Fitting a nanobody to a homing endonuclease domain

How does a binder grip a surface that is partly greasy and partly charged? This site, on a DOD-type homing endonuclease domain-containing protein from the Patescibacteria group, mixes hydrophobic side chains and exposed backbone with lysines and acids. A nanobody must cover the nonpolar parts while giving a partner to any polar group it takes out of water. All structures and binding outcomes here come from prediction, not from measurement.

The target sequence: MIRIFSQLLSKNDQRYIRWKKSLKNRPPPWNKGKNKNNDLGVKKISDTLKTKKIDNFKIWRENAKKLEIIPNSKKLLNQDEDLAFLTGLILGDGHLAKASRTEVLRITLGTDKPNLWKYAAKIVNRVFNKKPNIRKRKHSEAMDITIYQNNLAKRLFIPLGPKRKYKLKLPTWIWNNKIFLISALKGLFEAEGSFSIHLKTCTYNFAFRNFNTSLLLEVKKALILFGYHPEERKTAIRLRKRDEALSFKQLIKFRTFK

The starting nanobody: QVQLVESGGSLVQPGGSLRLSCAASGRTSILVVVGWFRQAPGKEREFVAAINLILNRTNYADSAKGRFTLSRDNTKNTVYLQMNSLKPDDTAVYYCAAQLFHRNVGRPEDYDYWGQGTQVTVSS

Predicted complex (target, then binder):
């Protein structure tokens, strides 16, 4: 584990590996073996640094942000499977709100699903390049995964405040790729989904339950794109055919995490 | 990003059998449907059969039902069309096609990738 700025990185972290490679290709200082007494160019640069009071840490910080060694909240998030999964999870069980100087994301997950909240915390760390705070609620069986960072709502395309106030949609970039759409569906169903078999009748029910009609329609549309025949209810979208429910469980690897 | 290559087209006698193969390469994990179409000289391309790769559900044109069978080999990324009881009317260039998402499997316009085709001729 190597600390770079305020962030501890392992030697296996891709950000550490990219940083180490950048050291190999860094040009030597142009003034190597020279000083202001023996080279006019060195004297001009020394004088410029004095007059500008240049913060070499500022330059290093900007380069480190470009190399993704430290977080850059002005940069758009990488549109990958992790962000697609997280987007679905937040639309289900997440809350975005304004904080005093930033925004806060809180994802609330049951303690009875330790593999889910551990996986979610890892994904949050990778997506935002920031270790989340993880806290068990004192008087309930819930875990809170929390981060503070600027521009969370804009970067996630999810509005601040109570989600019931808005027409919720998956971002367009998720719809353009089957793999991203599967990852987003996994996030949504891990948050708000249930799979059950009624043994007496051998009845299958893979349901997504939510009060937001727009989100139900998004789930319905996505399932149709894979060839499923979802049943629409007032507050649910359901797969009731045995082969479809089992197929979908496998497609999103429901309740399975790596 | 995805390439489809058909093979197995041949000359056969009426009543004979033939197996066509559609081998997919590249980013094949993104495909939801693989379908077969055929085009006889002077005619429009027509639907023959399709398989949904997520559900393993098959659809056949009326002209193919009962005579043609789709199958797949996941280890080779290959879909097969077994054609039995062939008739002269089955003479055509057979095309493999794929959909990124499940849409109308019978409409050529809904397919995103196409193979080059393989000739099937049924004649005495």
């Amino acid at each position: 584990m190597i600390r770079i700025f305020s962030q501890l990185l392992s030697k296996n972290d891709q950000r550490y590996i990219r940083w180490k490679k950048s050291l190999k290709n860094r040009p030597p200082p142009w003034n190597k073996g020279k000083n202001k007494n023996n080279d006019l160019g060195v004297k001009k640069i020394s004088d410029t640094l004095k007059t500008k009071k240049i913060d070499n840490f500022k330059i290093w910080r900007e380069n480190a942000k470009k190399l993704e060694i430290i977080p850059n909240s002005k940069k758009l998030l990488n549109q990958d499977e992790d962000l697609a999964f997280l987007t679905g999870l937040i639309l289900g069980d997440g809350h975005l709100a304004k904080a005093s100087r930033t925004e806060v994301l809180r994802i609330t997950l049951g303690t009875d699903k330790p593999n889910l909240w551990k996986y979610a915390a890892k994904i949050v760390n990778r997506v935002f390049n920031k270790k989340p705070n993880i806290r068990k609620r004192k008087h309930s069986e819930a875990m809170d995964i929390t981060i503070y960072q600027n521009n969370l709502a804009k970067r996630l395309f999810i509005p601040l405040g109570p989600k019931r106030k808005y027409k919720l949609k998956l971002p367009t970039w998720i719809w353009n790729n089957k793999i991203f759409l599967i990852s987003a569906l996994k996030g949504l169903f891990e948050a708000e989904g249930s799979f059950s078999i009624h043994l007496k009748t051998c009845t299958y029910n893979f349901a997504f339950r939510n009060f937001n009609t727009s989100l139900l329609l998004e789930v319905k549309k996505a399932l149709i794109l894979f060839g499923y025949h979802p049943e629409e209810r007032k507050t649910a979208i359901r797969l009731r055919k045995r082969d479809e429910a089992l197929s979908f469980k496998q497609l999103i690897k429901f309740r399975t995490f790596k | 990003q995805v390439q489809l290559v058909e093979s197995g087209g041949s000359l056969v006698q009426p009543g004979g059998s033939l197996r066509l193969s559609c081998a997919a390469s590249g980013r094949t994990s993104i495909l939801v449907v693989v379908g077969w179409f055929r085009q006889a000289p002077g005619k429009e391309r027509e639907f023959v059969a399709a398989i949904n790769l997520i559900l393993n559900r098959t659809n056949y044109a009326d002209s193919a039902k009962g005579r043609f069978t789709l199958s797949r080999d996941n280890t080779k990324n290959t879909v097969y069309l077994q054609m039995n009881s062939l008739k002269p009317d089955d003479t055509a260039v057979y095309y493999c096609a794929a959909q990124l998402f499940h849409r109308n499997v019978g409409r050529p316009e809904d397919y995103d990738y196409w193979g080059q085709g393989t000739q099937v001729t049924v004649s005495s």

Numbering runs sequentially along each chain, not by an antibody scheme. At the start, the binder's CDR1 loop hydrogen-bonds to target Lys178, while CDR2 and CDR3 gather around target Phe226. The starting design is the current lead until a mutant improves on it.

Problem. Suppose Ile30Leu and His102Tyr are introduced into the binder. What happens to its predicted binding?

Solution. It likely improves, and this mutant becomes the current lead. In CDR1, Ile30 grazes target Lys178, and Leu30 also brushes Asn177 and Ile179. In CDR3, Tyr102 keeps the histidine's backbone hydrogen bond to target Leu225 and its packing on Phe226 and Gly227. A larger ring may cover that patch better, but such similar contacts do not show which mutation helps.

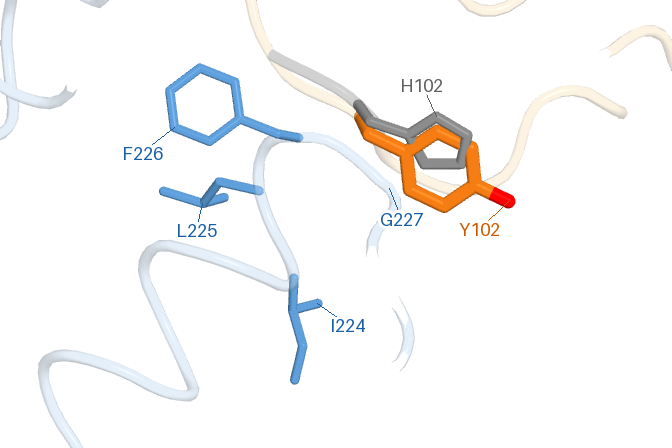
His102Tyr beside target Leu225, Phe226 and Gly227, with the old side chain gray, the new one orange and target residues blue. The close-ups each come from a single predicted structure, whose polar contacts are dashed; some don't hold up in repeat predictions, and the text doesn't count them.

Problem. How do Phe101Asn and Tyr102Arg change predicted affinity for the target?

Solution. They probably lower it sharply, and no reliable complex is modelled. In the current lead, Phe101 lies against target Lys178, Leu181, Leu225 and Phe226, with Tyr102 alongside. A small amide and a charged chain are presumably poor replacements for rings on this largely hydrophobic surface.

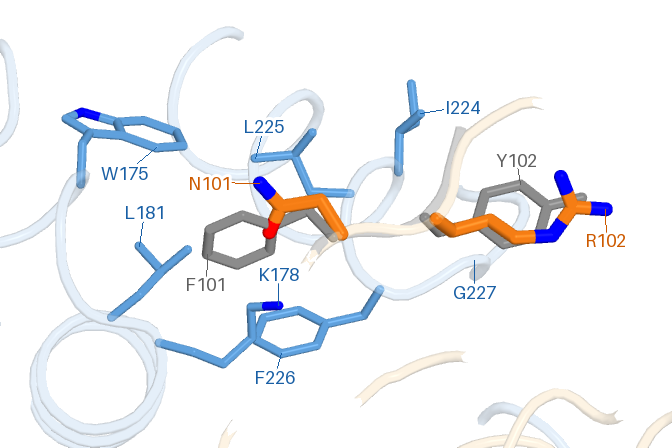
Phe101Asn and Tyr102Arg with target Lys178, Leu181, Leu225 and Phe226.

Problem. Is the Asn52Arg, Ile54Pro mutant predicted to outperform the current lead?

Solution. No, it underperforms badly, with no dependable placement. In CDR2, Asn52 hydrogen-bonds to the backbone of target Phe226. Ile54 rests on target Phe226, Tyr228 and Leu251, and its backbone bonds to Ser247. Arginine may be too long here, while proline lacks a backbone NH and constrains the loop; either could spoil the fit.

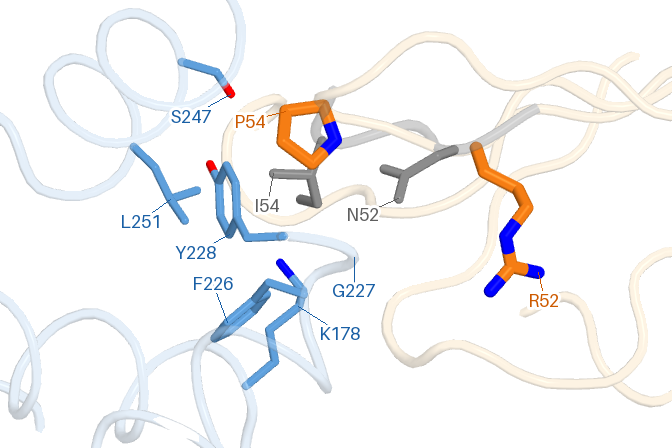
Asn52Arg and Ile54Pro near target Phe226, Tyr228, Ser247 and Leu251.

Problem. Can you tell whether predicted binding gets worse or better with Arg103Phe and Asp110Glu?

Solution. Better, most likely, and both mutations enter the current lead. Neither old CDR3 residue holds a steady contact. Phe103 now lies against target Leu9, Ser10, Lys11 and Tyr16, while the longer Glu110 hydrogen-bonds to Ser10 and the Lys11 backbone.

Other binder residues join in: Asn104 pairs backbones with target Leu9, Arg107 bonds to Ser10, and Asp112 forms a salt bridge with Lys11. Engaging this additional loop plausibly explains the gain, though the credit cannot be divided.

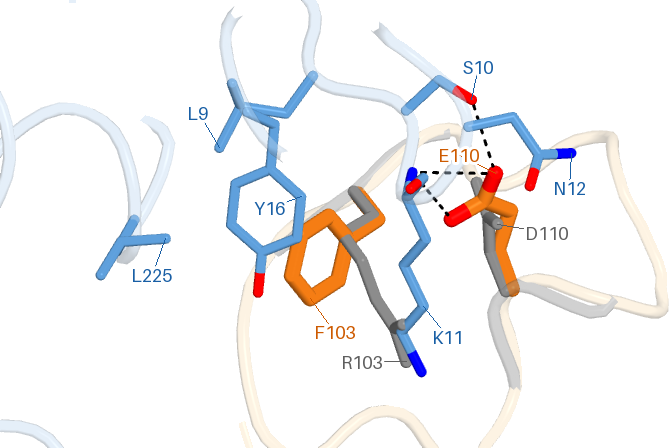
Arg103Phe and Asp110Glu by target Leu9, Ser10, Lys11 and Tyr16, with the old binder laid onto the new pose.

Problem. Suppose the binder receives Arg57Tyr and Arg107Gln. What is expected of its binding?

Solution. It probably weakens greatly. Arg57, in CDR2, forms salt bridges with target Asp243 and Glu244; neutral Tyr57 only hydrogen-bonds to and leans on Glu244. Gln107 loses the arginine's bond to target Ser10. The binder shifts, and its Asn104 and Glu110 lose their bonds to Leu9 and Ser10, so both edges of the interface appear loosened.

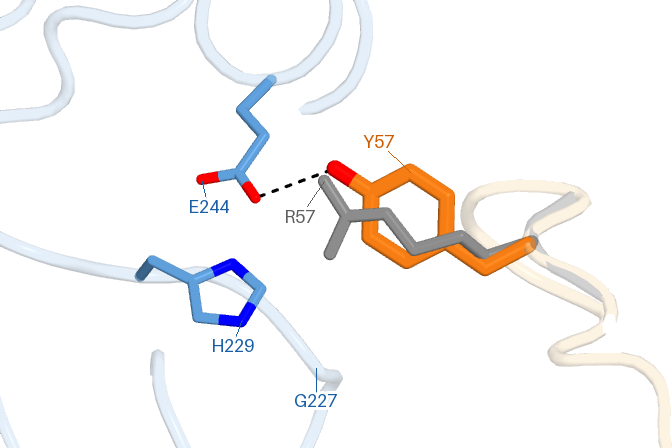
Arg57Tyr near target His229 and Glu244, with the old binder laid onto the new pose.

Problem. How do Leu30Phe and Asp112Glu affect the computed affinity?

Solution. They probably lower it. Phe30 extends the leucine's contact with target Asn177 to Ile179, and binder Phe103 reaches target Leu225. However, Glu112 loses the salt bridge to target Lys11, and binder Asn104 and Arg107 lose their hydrogen bonds to that loop. The added packing apparently does not compensate, and keeping a charge does not guarantee keeping its partner.

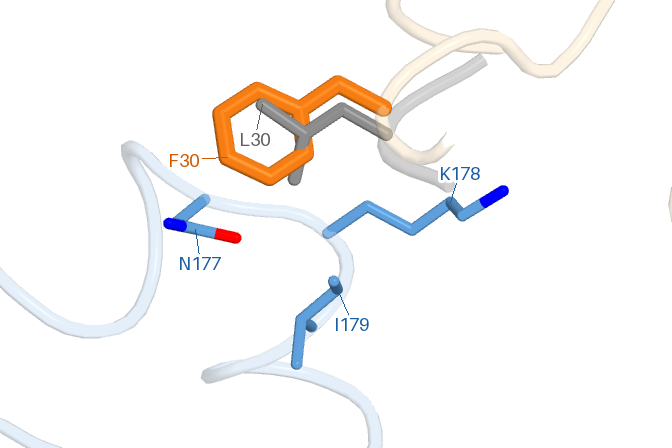
Leu30Phe beside target Asn177, Lys178 and Ile179.

Problem. Does the Ser29Phe, Arg57Ser mutant bind better than the current lead in the model?

Solution. No, it does far worse. Phe29 preserves the backbone bond to target Lys178 and adds packing on Ile179, but short, neutral Ser57 holds no contact with the target's acids. Binder Phe103 trades target Lys11 and Tyr16 for Leu225, and binder Asn104 releases Leu9. The lost salt bridges are a likely contributor.

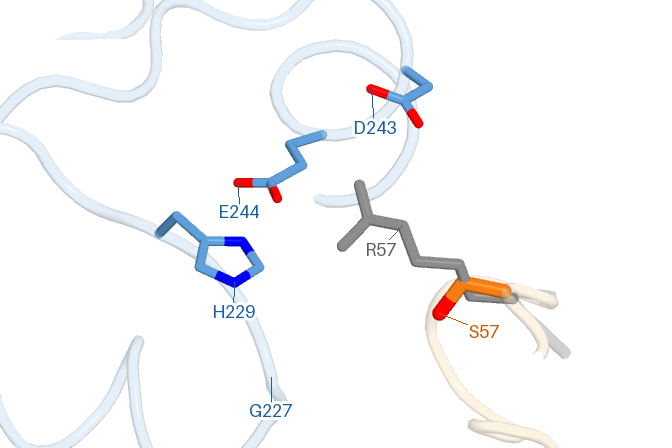
Arg57Ser with target His229, Asp243 and Glu244.

Problem. Is binding predicted to get worse or better with Arg57Lys alone?

Solution. Worse, most likely. Lys57 keeps the salt bridge to target Asp243 but gives up both charge pairing and packing with Glu244. This isolated mutation suggests that positive charge is not enough: arginine's broad guanidinium group can span neighboring acids in a way lysine's compact tip does not.

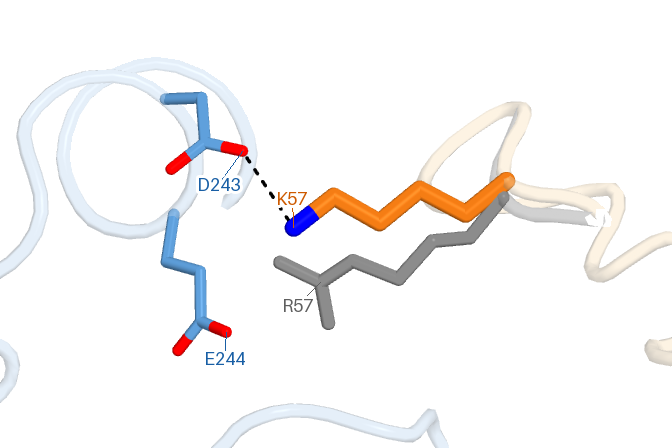
Arg57Lys with target Asp243 and Glu244, the old binder laid onto the new pose.

Problem. Suppose Tyr102Trp is introduced. What happens to the modelled binding?

Solution. It probably weakens severely, and the binder's position becomes uncertain. Tyr102 sits on target Phe226 and Gly227 with its backbone bonded to Leu225. Since histidine and tyrosine both fit, tryptophan's fused rings are probably too bulky for this close approach.

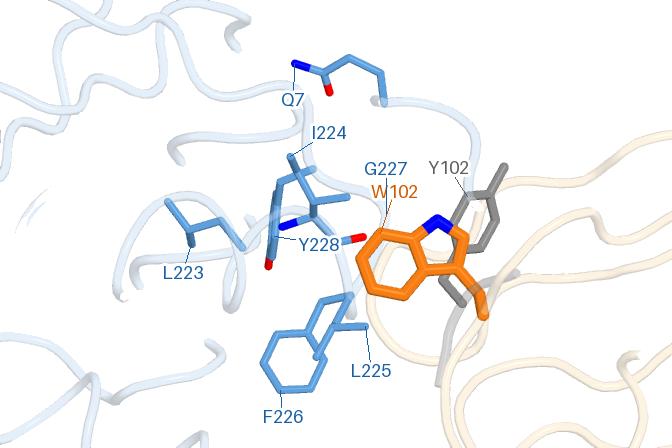
Tyr102Trp, laid onto the earlier design's pose, near target Leu225, Phe226, Gly227 and Tyr228.

Problem. How do Arg57Tyr and Phe103Tyr change the expected affinity?

Solution. They probably lower it. Tyr57 hydrogen-bonds to target Asp243 and Glu244 but cannot offset their charge. Tyr103 touches target Leu225 instead of the Leu9 loop and Tyr16, and binder Asn104, Arg107 and Glu110 lose bonds to Leu9 or Ser10. Given the lysine result, losing Arg57 plausibly accounts for some of the decline.

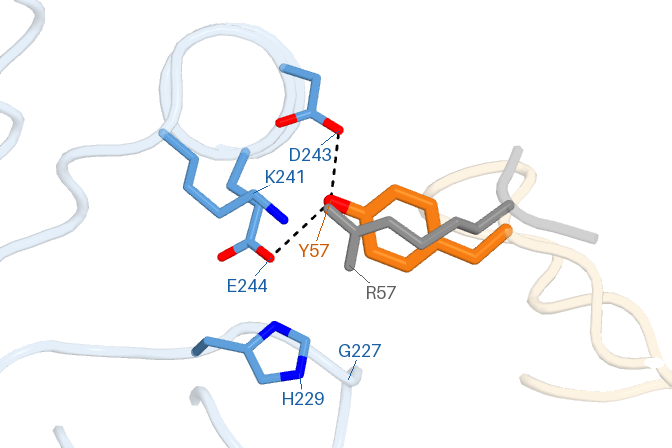
Arg57Tyr near target Lys241, Asp243 and Glu244.

Problem. Is the Phe103Ser, Glu110Gln mutant expected to outperform the current lead?

Solution. No, it underperforms. Neither new residue holds the target region around Ser10 and Lys11. The binder shifts, its Asn104 and Arg107 lose their hydrogen bonds, and its Arg57 stops packing on target Glu244. Removing the ring and the negative charge together seems to release the target loop, with neither effect isolated.

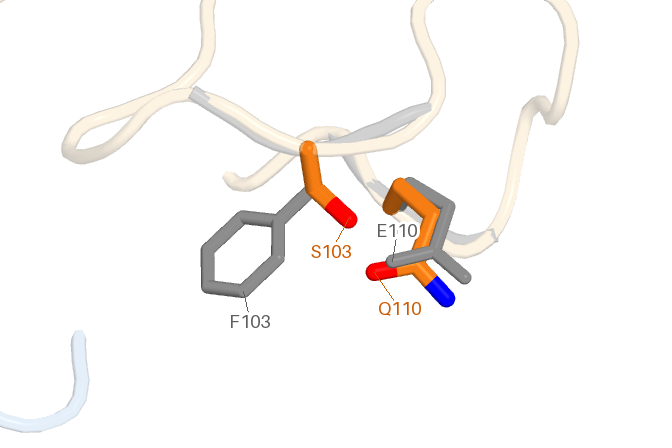
Phe103Ser and Glu110Gln, with the old binder laid onto the new pose and no target residue near enough to draw.

Problem. Can you tell whether Ser29Asp makes computed binding worse or better?

Solution. Better, most likely, and Asp29 joins the current lead. It retains the serine's backbone bond to target Lys178, while binder Phe103 gains contact with target Leu225. An acid may suit the vicinity of a lysine, but no new salt bridge appears, so the contacts leave the gain largely unexplained.

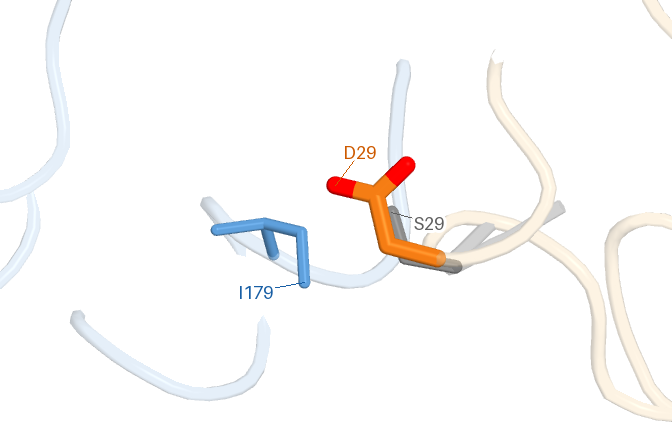
Ser29Asp beside target Ile179.

Problem. Suppose the binder takes on Leu30Ile and Leu55Phe. What happens to its predicted binding?

Solution. It probably weakens drastically, leaving no trustworthy complex. Leu30 lies on target Asn177 and Ile179, and CDR2's Leu55 fits against target Gly227, Tyr228 and Glu244. Because the starting design accommodates Ile30, crowding by the rigid Phe55 ring is the likelier cause, though it is not tested alone.

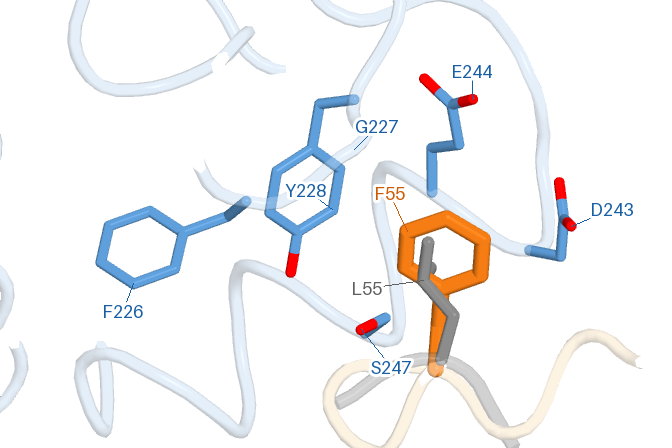
Leu55Phe near target Gly227, Tyr228 and Glu244.

Problem. How do Arg57Asn and Phe101Leu alter the modelled affinity?

Solution. They probably lower it steeply, and no convincing arrangement emerges. Asparagine lacks the reach and charge that Arg57 offers target Asp243 and Glu244. Leucine remains hydrophobic but may underfill the space Phe101 occupies among target Asn177, Lys178, Leu181, Leu225 and Phe226.

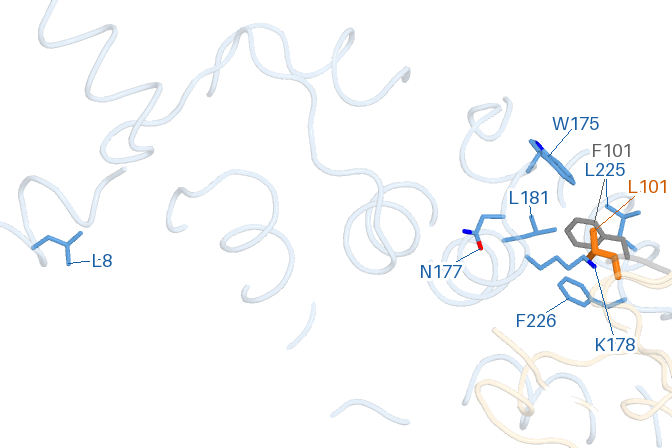
Phe101Leu among target Lys178, Leu181, Leu225 and Phe226.

Problem. Is the Arg27Trp, Arg57His mutant predicted to beat the current lead?

Solution. No, it falls far short. In CDR1, Arg27 only skims target Ile179, whereas Trp27 rests on target Arg26. His57, shorter and mostly neutral, has only a hydrogen bond to target Asp243 in place of the salt bridges, which probably hurts. Binder Leu30 and Phe101 also leave target Asn177, and binder Glu110 loses its bond to Ser10.

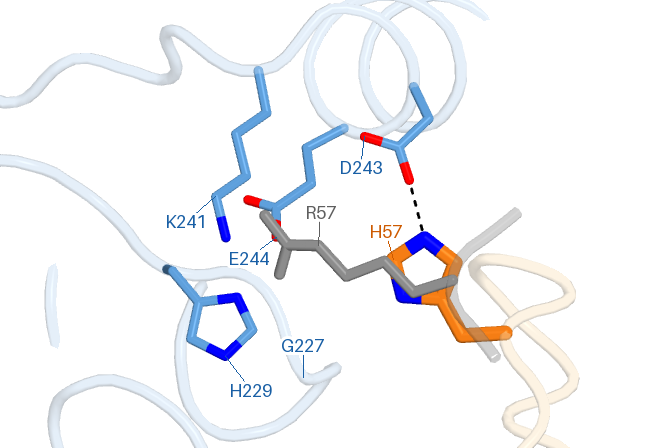
Arg57His near target His229, Asp243 and Glu244.

Problem. Does expected binding get worse or better with Leu55Ile and Arg107Gly?

Solution. Much worse, most likely, with no credible binding position. Isoleucine branches closer to the backbone than leucine and may fit poorly against target Gly227, Tyr228 and Glu244. Arg107 by now only brushes target Asn12, so little direct contact is at stake, although glycine could loosen CDR3.

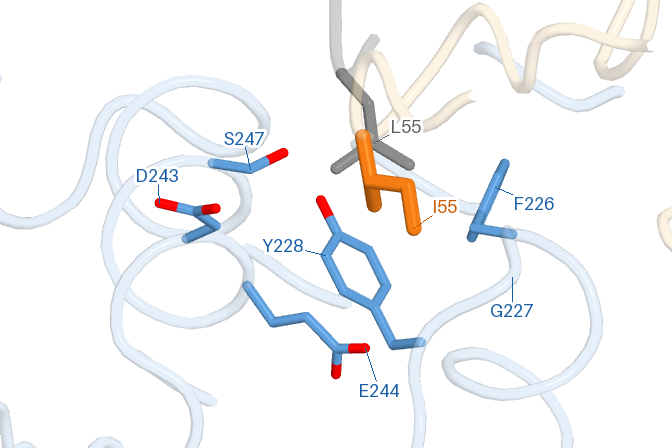
Leu55Ile beside target Gly227, Tyr228 and Glu244.

Problem. Suppose Phe103Arg and Arg107Ser are introduced. What happens to the computed binding?

Solution. Probably little change at all, and the current lead stays. Arg103 gives up the ring's contacts with target Leu9, Ser10 and Leu225, Ser107 holds none, and binder Glu110 leaves Ser10. The contacts do not explain why this costs so little, which cautions against treating Phe103 or this edge of the interface as essential.

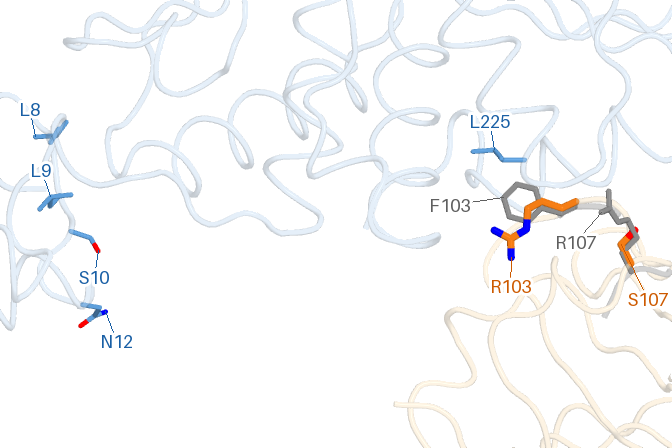
Phe103Arg and Arg107Ser near target Leu9, Ser10, Asn12 and Leu225.

The best design overall carries Ser29Asp, Ile30Leu, His102Tyr, Arg103Phe and Asp110Glu. It is predicted to bind far better than the start, through a confidently modelled interface.

Its sequence: QVQLVESGGSLVQPGGSLRLSCAASGRTDLLVVVGWFRQAPGKEREFVAAINLILNRTNYADSAKGRFTLSRDNTKNTVYLQMNSLKPDDTAVYYCAAQLFYFNVGRPEEYDYWGQGTQVTVSS

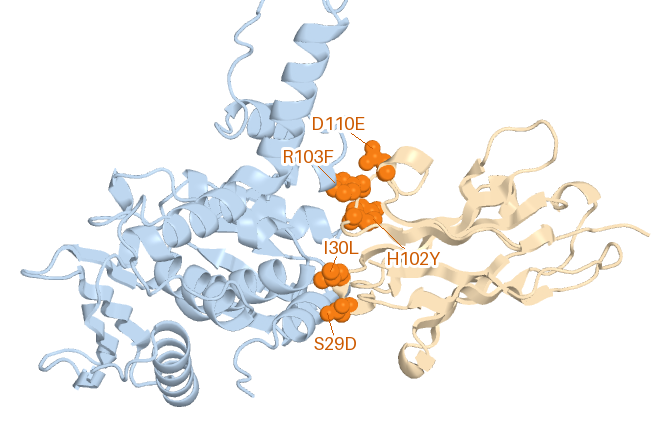
The whole final complex, with the target pale blue, the binder pale orange and side chains that differ from the start as orange spheres.

What, then, does this target want? The predictions favor a closely fitted hydrophobic center around its Leu225 to Tyr228 stretch, supplied by binder Val32, Ile54, Leu55, Phe101 and Tyr102, with Asn52 bonding to the target backbone. At the target's Asp243 and Glu244, they favor arginine at binder position 57, where every mutant with a replacement fares worse.

Near target Lys178, they favor backbone hydrogen bonds from binder positions 29 and 31, with aspartate at 29 and leucine at 30. Binder Phe103 and Glu110 help as a pair at the target's Ser10 loop, though the evidence for needing those contacts is mixed.

The clearest things to avoid in the binder are tryptophan at 102 and the loss of Arg57, even to lysine. Paired mutations also argue against a smaller residue at 101, a reshaped one at 55, and arginine at 52 together with proline at 54. At the center of this site, the predictions favor matching shape as well as chemical class.